Substitutions in an antibody Fv directed at ribosomal protein eS24

The site on small ribosomal subunit protein eS24 posed a mixed chemical problem: a binder had to cover a hydrophobic loop while accommodating the acidic and basic side chains around it. All structures and binding outcomes below were computed, and none was tested experimentally.

Target: MDIDIIEEDENPMLHRTDVRFEVVHDEATPSRLSVRDSLAATLNKDAEEVVIHKLDTKFGMRKTVGYAKVYDNPEYARDVEQDHMLERNKIVADGEEEAEEA

Starting Fv: VH: EVQLVESGGGLVKPGGSLRLSCAASGFTFSKYLMHWVRQTPEKRLEWVATISPDGNKIYFPDSVKGRFTISRDNAKNSLYLQMNSLRAEDTAVYYCARDHIGYLLRGDDDSSVWGQGTTVTVSS VL: DIVMTQTPLSLSVTPGQPASISCKSSQRVQDWDGNYFLNWYLQKPGQSPQLLIYYASNRFSGVPDRFSGSGSGTDFTLKISRVEAEDVGVYYCMQLLRVPFTFGGGTKVEIK

Binder residues are marked HC (heavy chain) or LC (light chain), and unmarked residues belong to the target. Numbering is sequential along each chain and follows no antibody scheme.

1. HC P53F with LC R98T probably impaired binding severely relative to the starting Fv. HC Pro53 had rested against His15 and Tyr76, and LC Arg98 had formed a salt bridge with Asp9. The variant could not be placed reliably, leaving the cause unresolved.

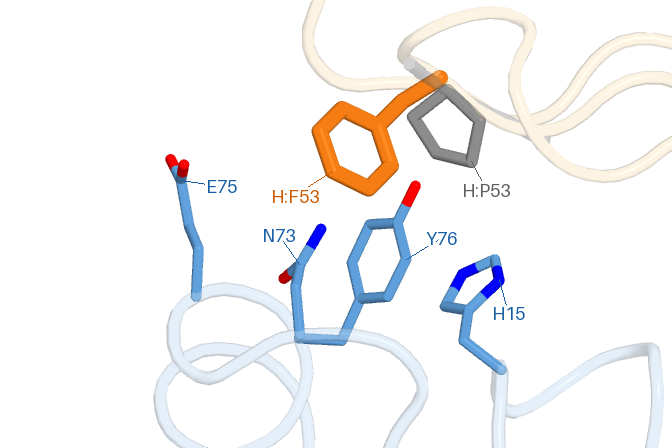
HC P53F overlaid on the earlier pose near His15 and Tyr76, with the old side chain gray, the new orange and target residues blue. Each close-up shows one of several predicted models, with close polar atoms joined by dashes; the text follows the consensus of the predictions, so the two can differ.

2. LC W32S with LC V99Y — predicted call: worse. LC Trp32 had spread across Glu7, Asp9 and Asp18 through Arg20, whereas serine offered only a hydrogen bond to Asp18. LC Tyr99 preserved the contact with Pro12. Lost aromatic coverage was a plausible cause, although HC Arg106 also lost its hydrogen bond to the Glu81 backbone.

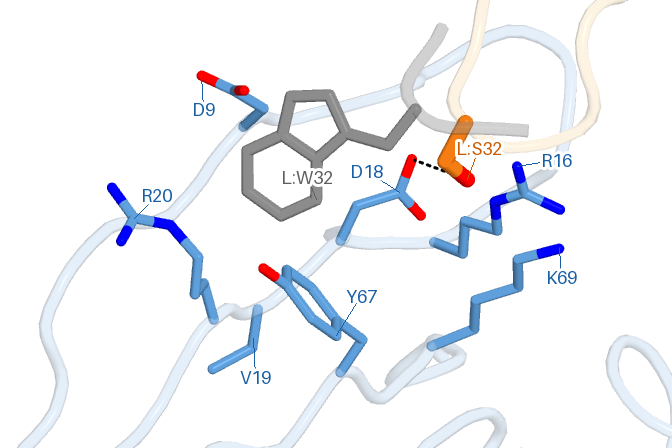
LC W32S beside Asp9, Asp18, Val19 and Arg20.

3. Computationally, the binder carrying HC R106Y and LC R98D bound unfavorably compared with the best design so far. HC Tyr106 still lay against Asp79 but lacked the bond to the Glu81 backbone. LC Asp98 gave up the salt bridge to Asp9, where a carboxylate would be a poor partner.

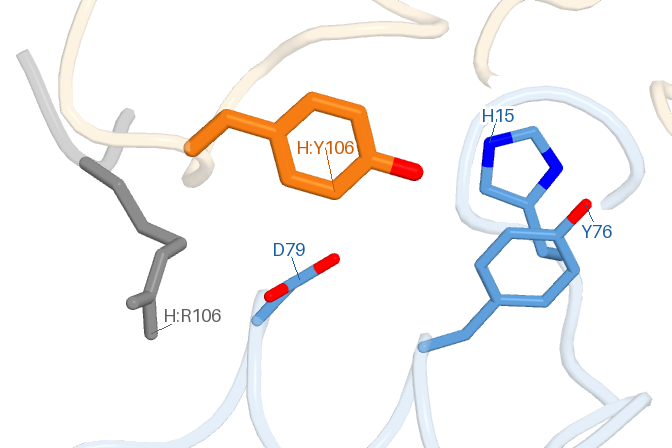
HC R106Y near His15, Tyr76 and Asp79.

4. With HC Y103S, HC R106P and LC F37M applied, binding was presumably much reduced. No dependable pose emerged. HC Tyr103 had made no stable contact, but HC Arg106 had engaged Asp79 and Glu81, and LC Phe37 had covered Asn11 and Leu14. Proline may have distorted CDR-H3, though its effect was not isolated.

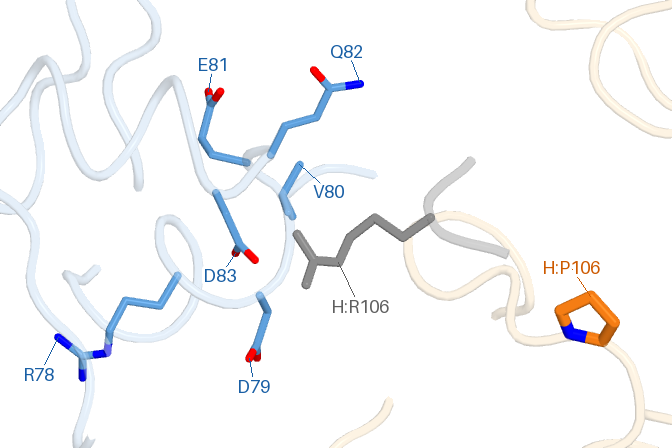
HC R106P overlaid on the earlier pose near Asp79 and Glu81.

5. The HC Y103F, LC D31G mutant was expected to bind less avidly than the best design so far. HC Phe103 gained contact with Met13, but LC Gly31 abolished the salt bridge to Arg16, and neighboring LC Trp32 lost touch with Asp9. These losses apparently outweighed the added packing.

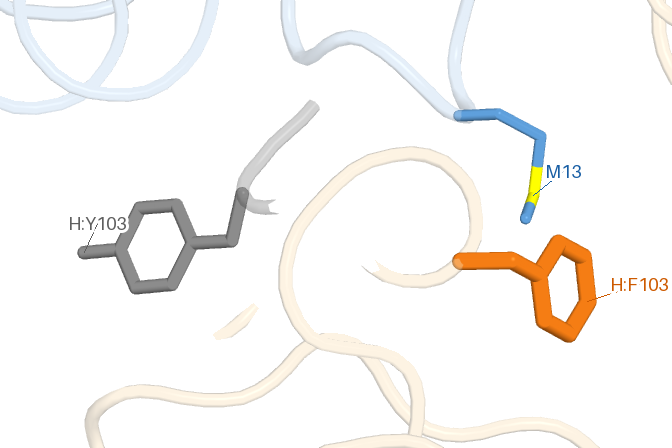
HC Y103F beside Met13.

6. HC I101S with LC F101L probably impaired binding greatly. HC Ile101 had contacted Met13, and LC Phe101 both Pro12 and Met13. The new arrangement was uncertain, but smaller side chains may have left this hydrophobic loop poorly enclosed.

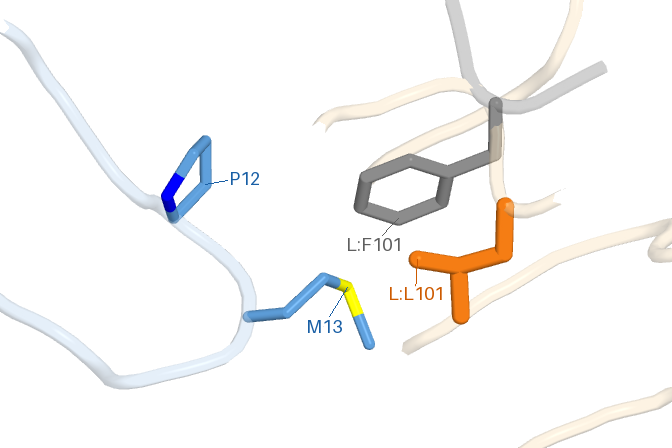
LC F101L beside Pro12 and Met13.

7. LC F37R with LC V99F — predicted call: worse. LC Arg37 still touched Leu14 but brought positive charge close to Arg16 and Lys69, suggesting repulsion. LC Phe99 lost the valine's contact with Pro12. The binder shifted, gaining a salt bridge between HC Arg106 and Glu75 but drawing HC Pro53 off His15 and Tyr76.

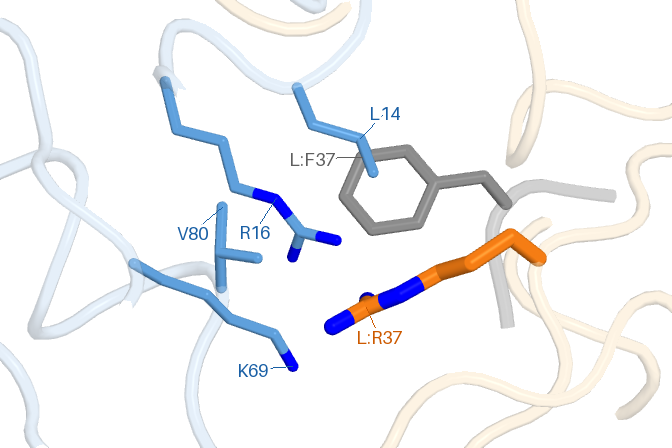
LC F37R near Leu14, Arg16 and Lys69.

8. Computationally, the binder carrying HC K57T and LC L96Y bound far less favorably than the best design so far. Its position on the target was unresolved. Threonine could not reproduce the salt bridge from HC Lys57 to Asp72, and tyrosine may have been too bulky where LC Leu96 had met Met13.

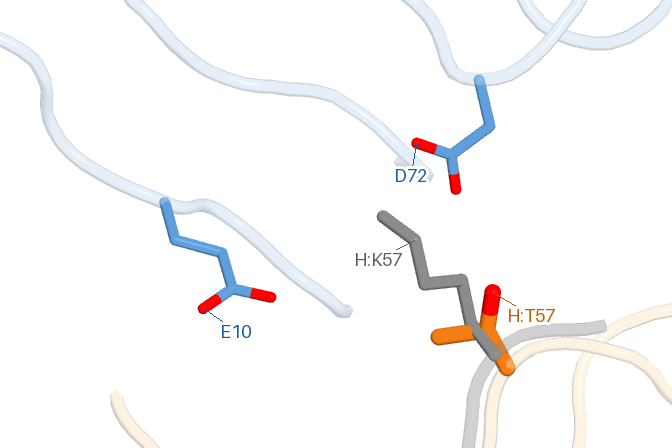
HC K57T near Glu10 and Asp72.

9. With HC H35F, HC D54V and LC L96Y applied, binding was presumably reduced sharply. HC His35 and LC Leu96 had both bordered Met13, while HC Asp54 had hydrogen-bonded to Asn73 and Tyr76. Crowding and lost polar contacts were both possible, but no trustworthy pose distinguished them.

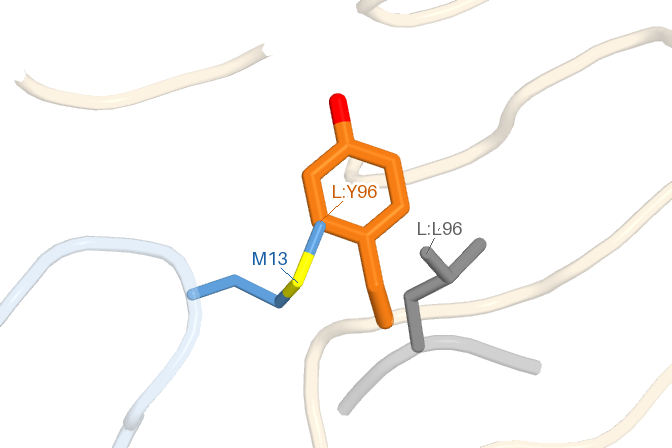
LC L96Y beside Met13.

10. The HC P53F, HC Y59H, HC Y103D mutant was predicted to bind less avidly than the best design so far, still the starting Fv. HC Phe53 kept Tyr76 but exchanged His15 for Asp72 and Asn73. HC His59 retained the Glu10 hydrogen bond and Pro12 contact while losing packing against Glu10, and HC Asp103 stayed unengaged. HC Leu33 also parted from Met13, so several scattered losses may have contributed.

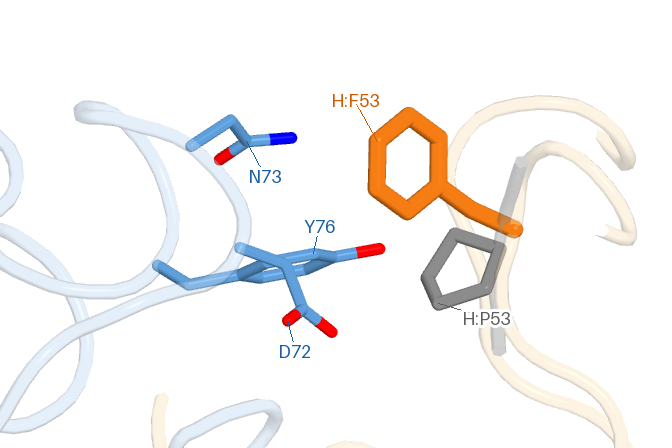
HC P53F near Asp72, Asn73 and Tyr76.

11. HC R106K with LC D33E probably impaired binding. HC Lys106 bonded to the Arg78 and Glu81 backbones and touched Val80 in place of Asp79. LC Asp33 had paired with both Arg16 and Lys69; the longer glutamate kept Lys69 and reached His53 but lost Arg16. Both charges were conserved, suggesting that side-chain geometry mattered.

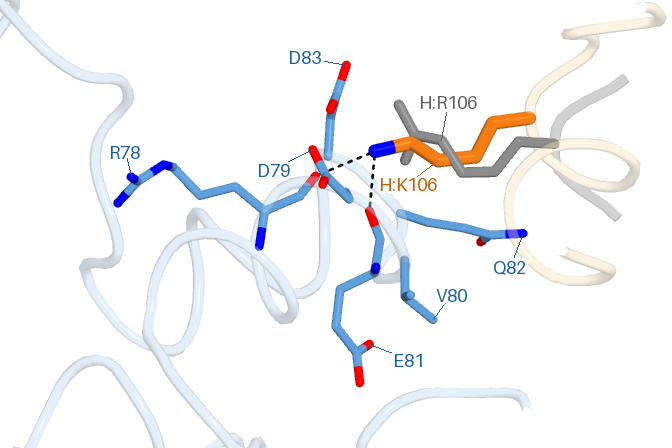
HC R106K near Arg78, Val80 and Glu81.

12. HC D99L with HC L105I — predicted call: better. HC Leu99, like the aspartate, only grazed Met13, while HC Ile105 made a new contact with Asp79. HC Tyr103 now lay against Leu14 and Val80 and hydrogen-bonded to His15, although HC Arg106 lost its Glu81 bond. Removing a charge near the hydrophobic loop may have helped CDR-H3 settle. Both substitutions were carried forward.

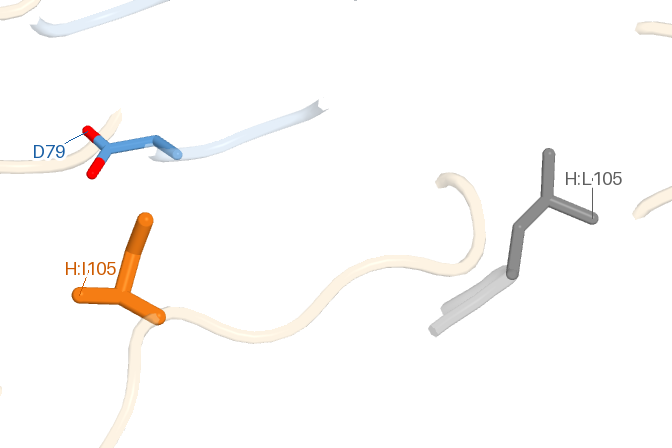
HC L105I beside Asp79.

13. Computationally, the binder carrying LC D31K and LC W32N bound very unfavorably compared with design 12. LC Lys31 traded the Arg16 salt bridge for pairings with Asp9 and Asp18. LC Asn32 touched only Tyr67, abandoning the broad surface that tryptophan had covered, and HC Tyr103 lost its His15 bond. The new ion pairs evidently could not compensate.

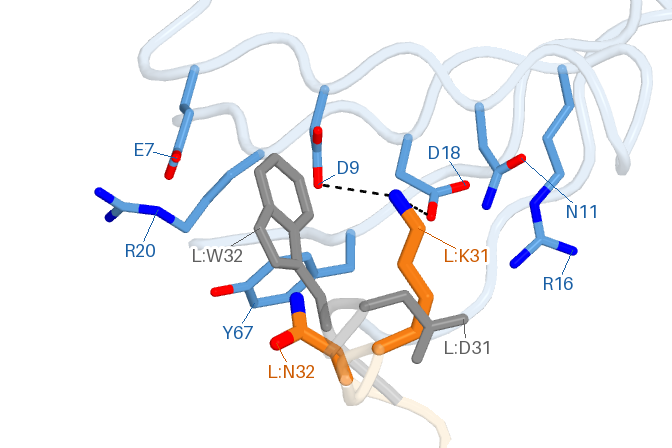
LC D31K and LC W32N near Asp9, Arg16, Asp18 and Tyr67.

14. With HC R106K and LC V99T applied, binding was presumably enhanced. Neither arginine nor lysine at HC position 106 held a persistent contact in this comparison, and LC Thr99 touched Pro12 more lightly than valine had. HC Tyr59 regained packing against Glu10, lost in design 12, but the contacts explained little. Both substitutions were retained.

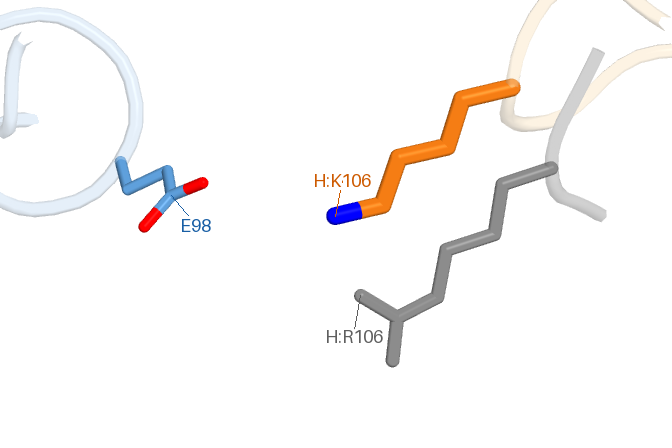
HC R106K with the target's Glu98.

15. The HC H100F, HC Y103R, LC Y55F mutant was expected to bind more avidly than design 14. None of these positions consistently touched the target in either design. HC Ile105 gained contact with Val80 and LC Trp32 with Lys69, suggesting an indirect effect on loop placement. All three substitutions were kept.

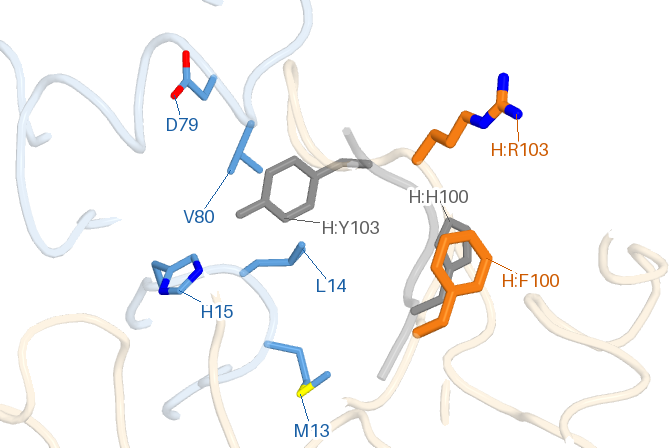
HC H100F and HC Y103R near Met13, Leu14, His15 and Val80.

16. HC Y59A with LC D31M probably impaired binding severely. HC Tyr59 had hydrogen-bonded to Glu10 and rested on Pro12, and LC Asp31 had paired with Arg16. The variant yielded no credible pose, and neither new side chain could supply the former polar interaction.

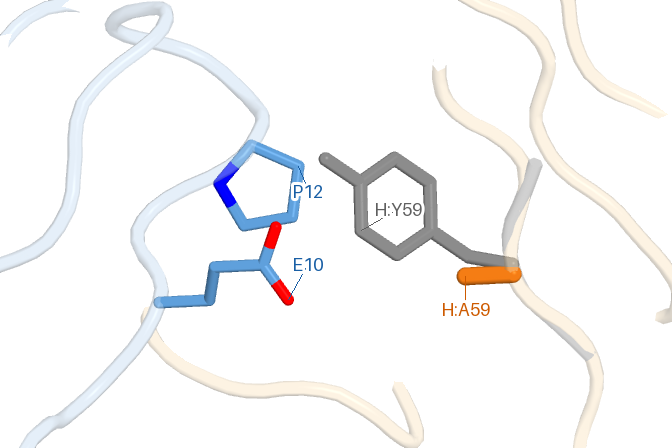
HC Y59A overlaid on the earlier pose near Glu10 and Pro12.

Design 15 was the best overall, with predicted binding far better than that of the starting Fv. It carried HC D99L, H100F, Y103R, L105I and R106K, together with LC Y55F and V99T.

Final Fv: VH: EVQLVESGGGLVKPGGSLRLSCAASGFTFSKYLMHWVRQTPEKRLEWVATISPDGNKIYFPDSVKGRFTISRDNAKNSLYLQMNSLRAEDTAVYYCARLFIGRLIKGDDDSSVWGQGTTVTVSS VL: DIVMTQTPLSLSVTPGQPASISCKSSQRVQDWDGNYFLNWYLQKPGQSPQLLIYFASNRFSGVPDRFSGSGSGTDFTLKISRVEAEDVGVYYCMQLLRTPFTFGGGTKVEIK

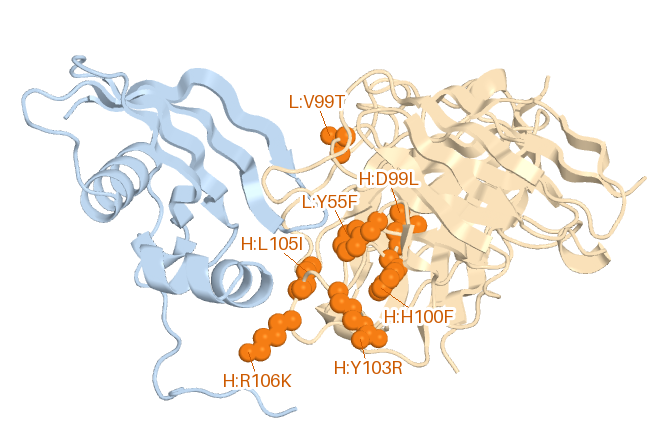
The final complex, with the target pale blue, the binder pale orange and the substituted side chains as orange spheres.

The predictions favored a close, largely hydrophobic enclosure of the target loop. HC Leu33, HC His35, HC Ile101, LC Leu96 and LC Phe101 surrounded Met13, while HC Leu104, HC Ile105 and LC Phe37 covered Leu14. Around this core they favored a broad aromatic side chain at LC Trp32, a hydrogen-bonding ring at HC Tyr59, short acids at LC Asp31 and LC Asp33 facing Arg16 and Lys69, and a cation at HC Lys57 facing Glu10 and Asp72.

Every predicted gain included substitutions at CDR-H3 positions that had made little direct contact. Designs fared worse when they shrank or enlarged the main side chains lining Met13, replaced LC Trp32 with a small polar residue, removed established salt bridges or placed positive charge beside Arg16 and Lys69. Because substitutions always came in groups, these preferences for individual positions remained inferences.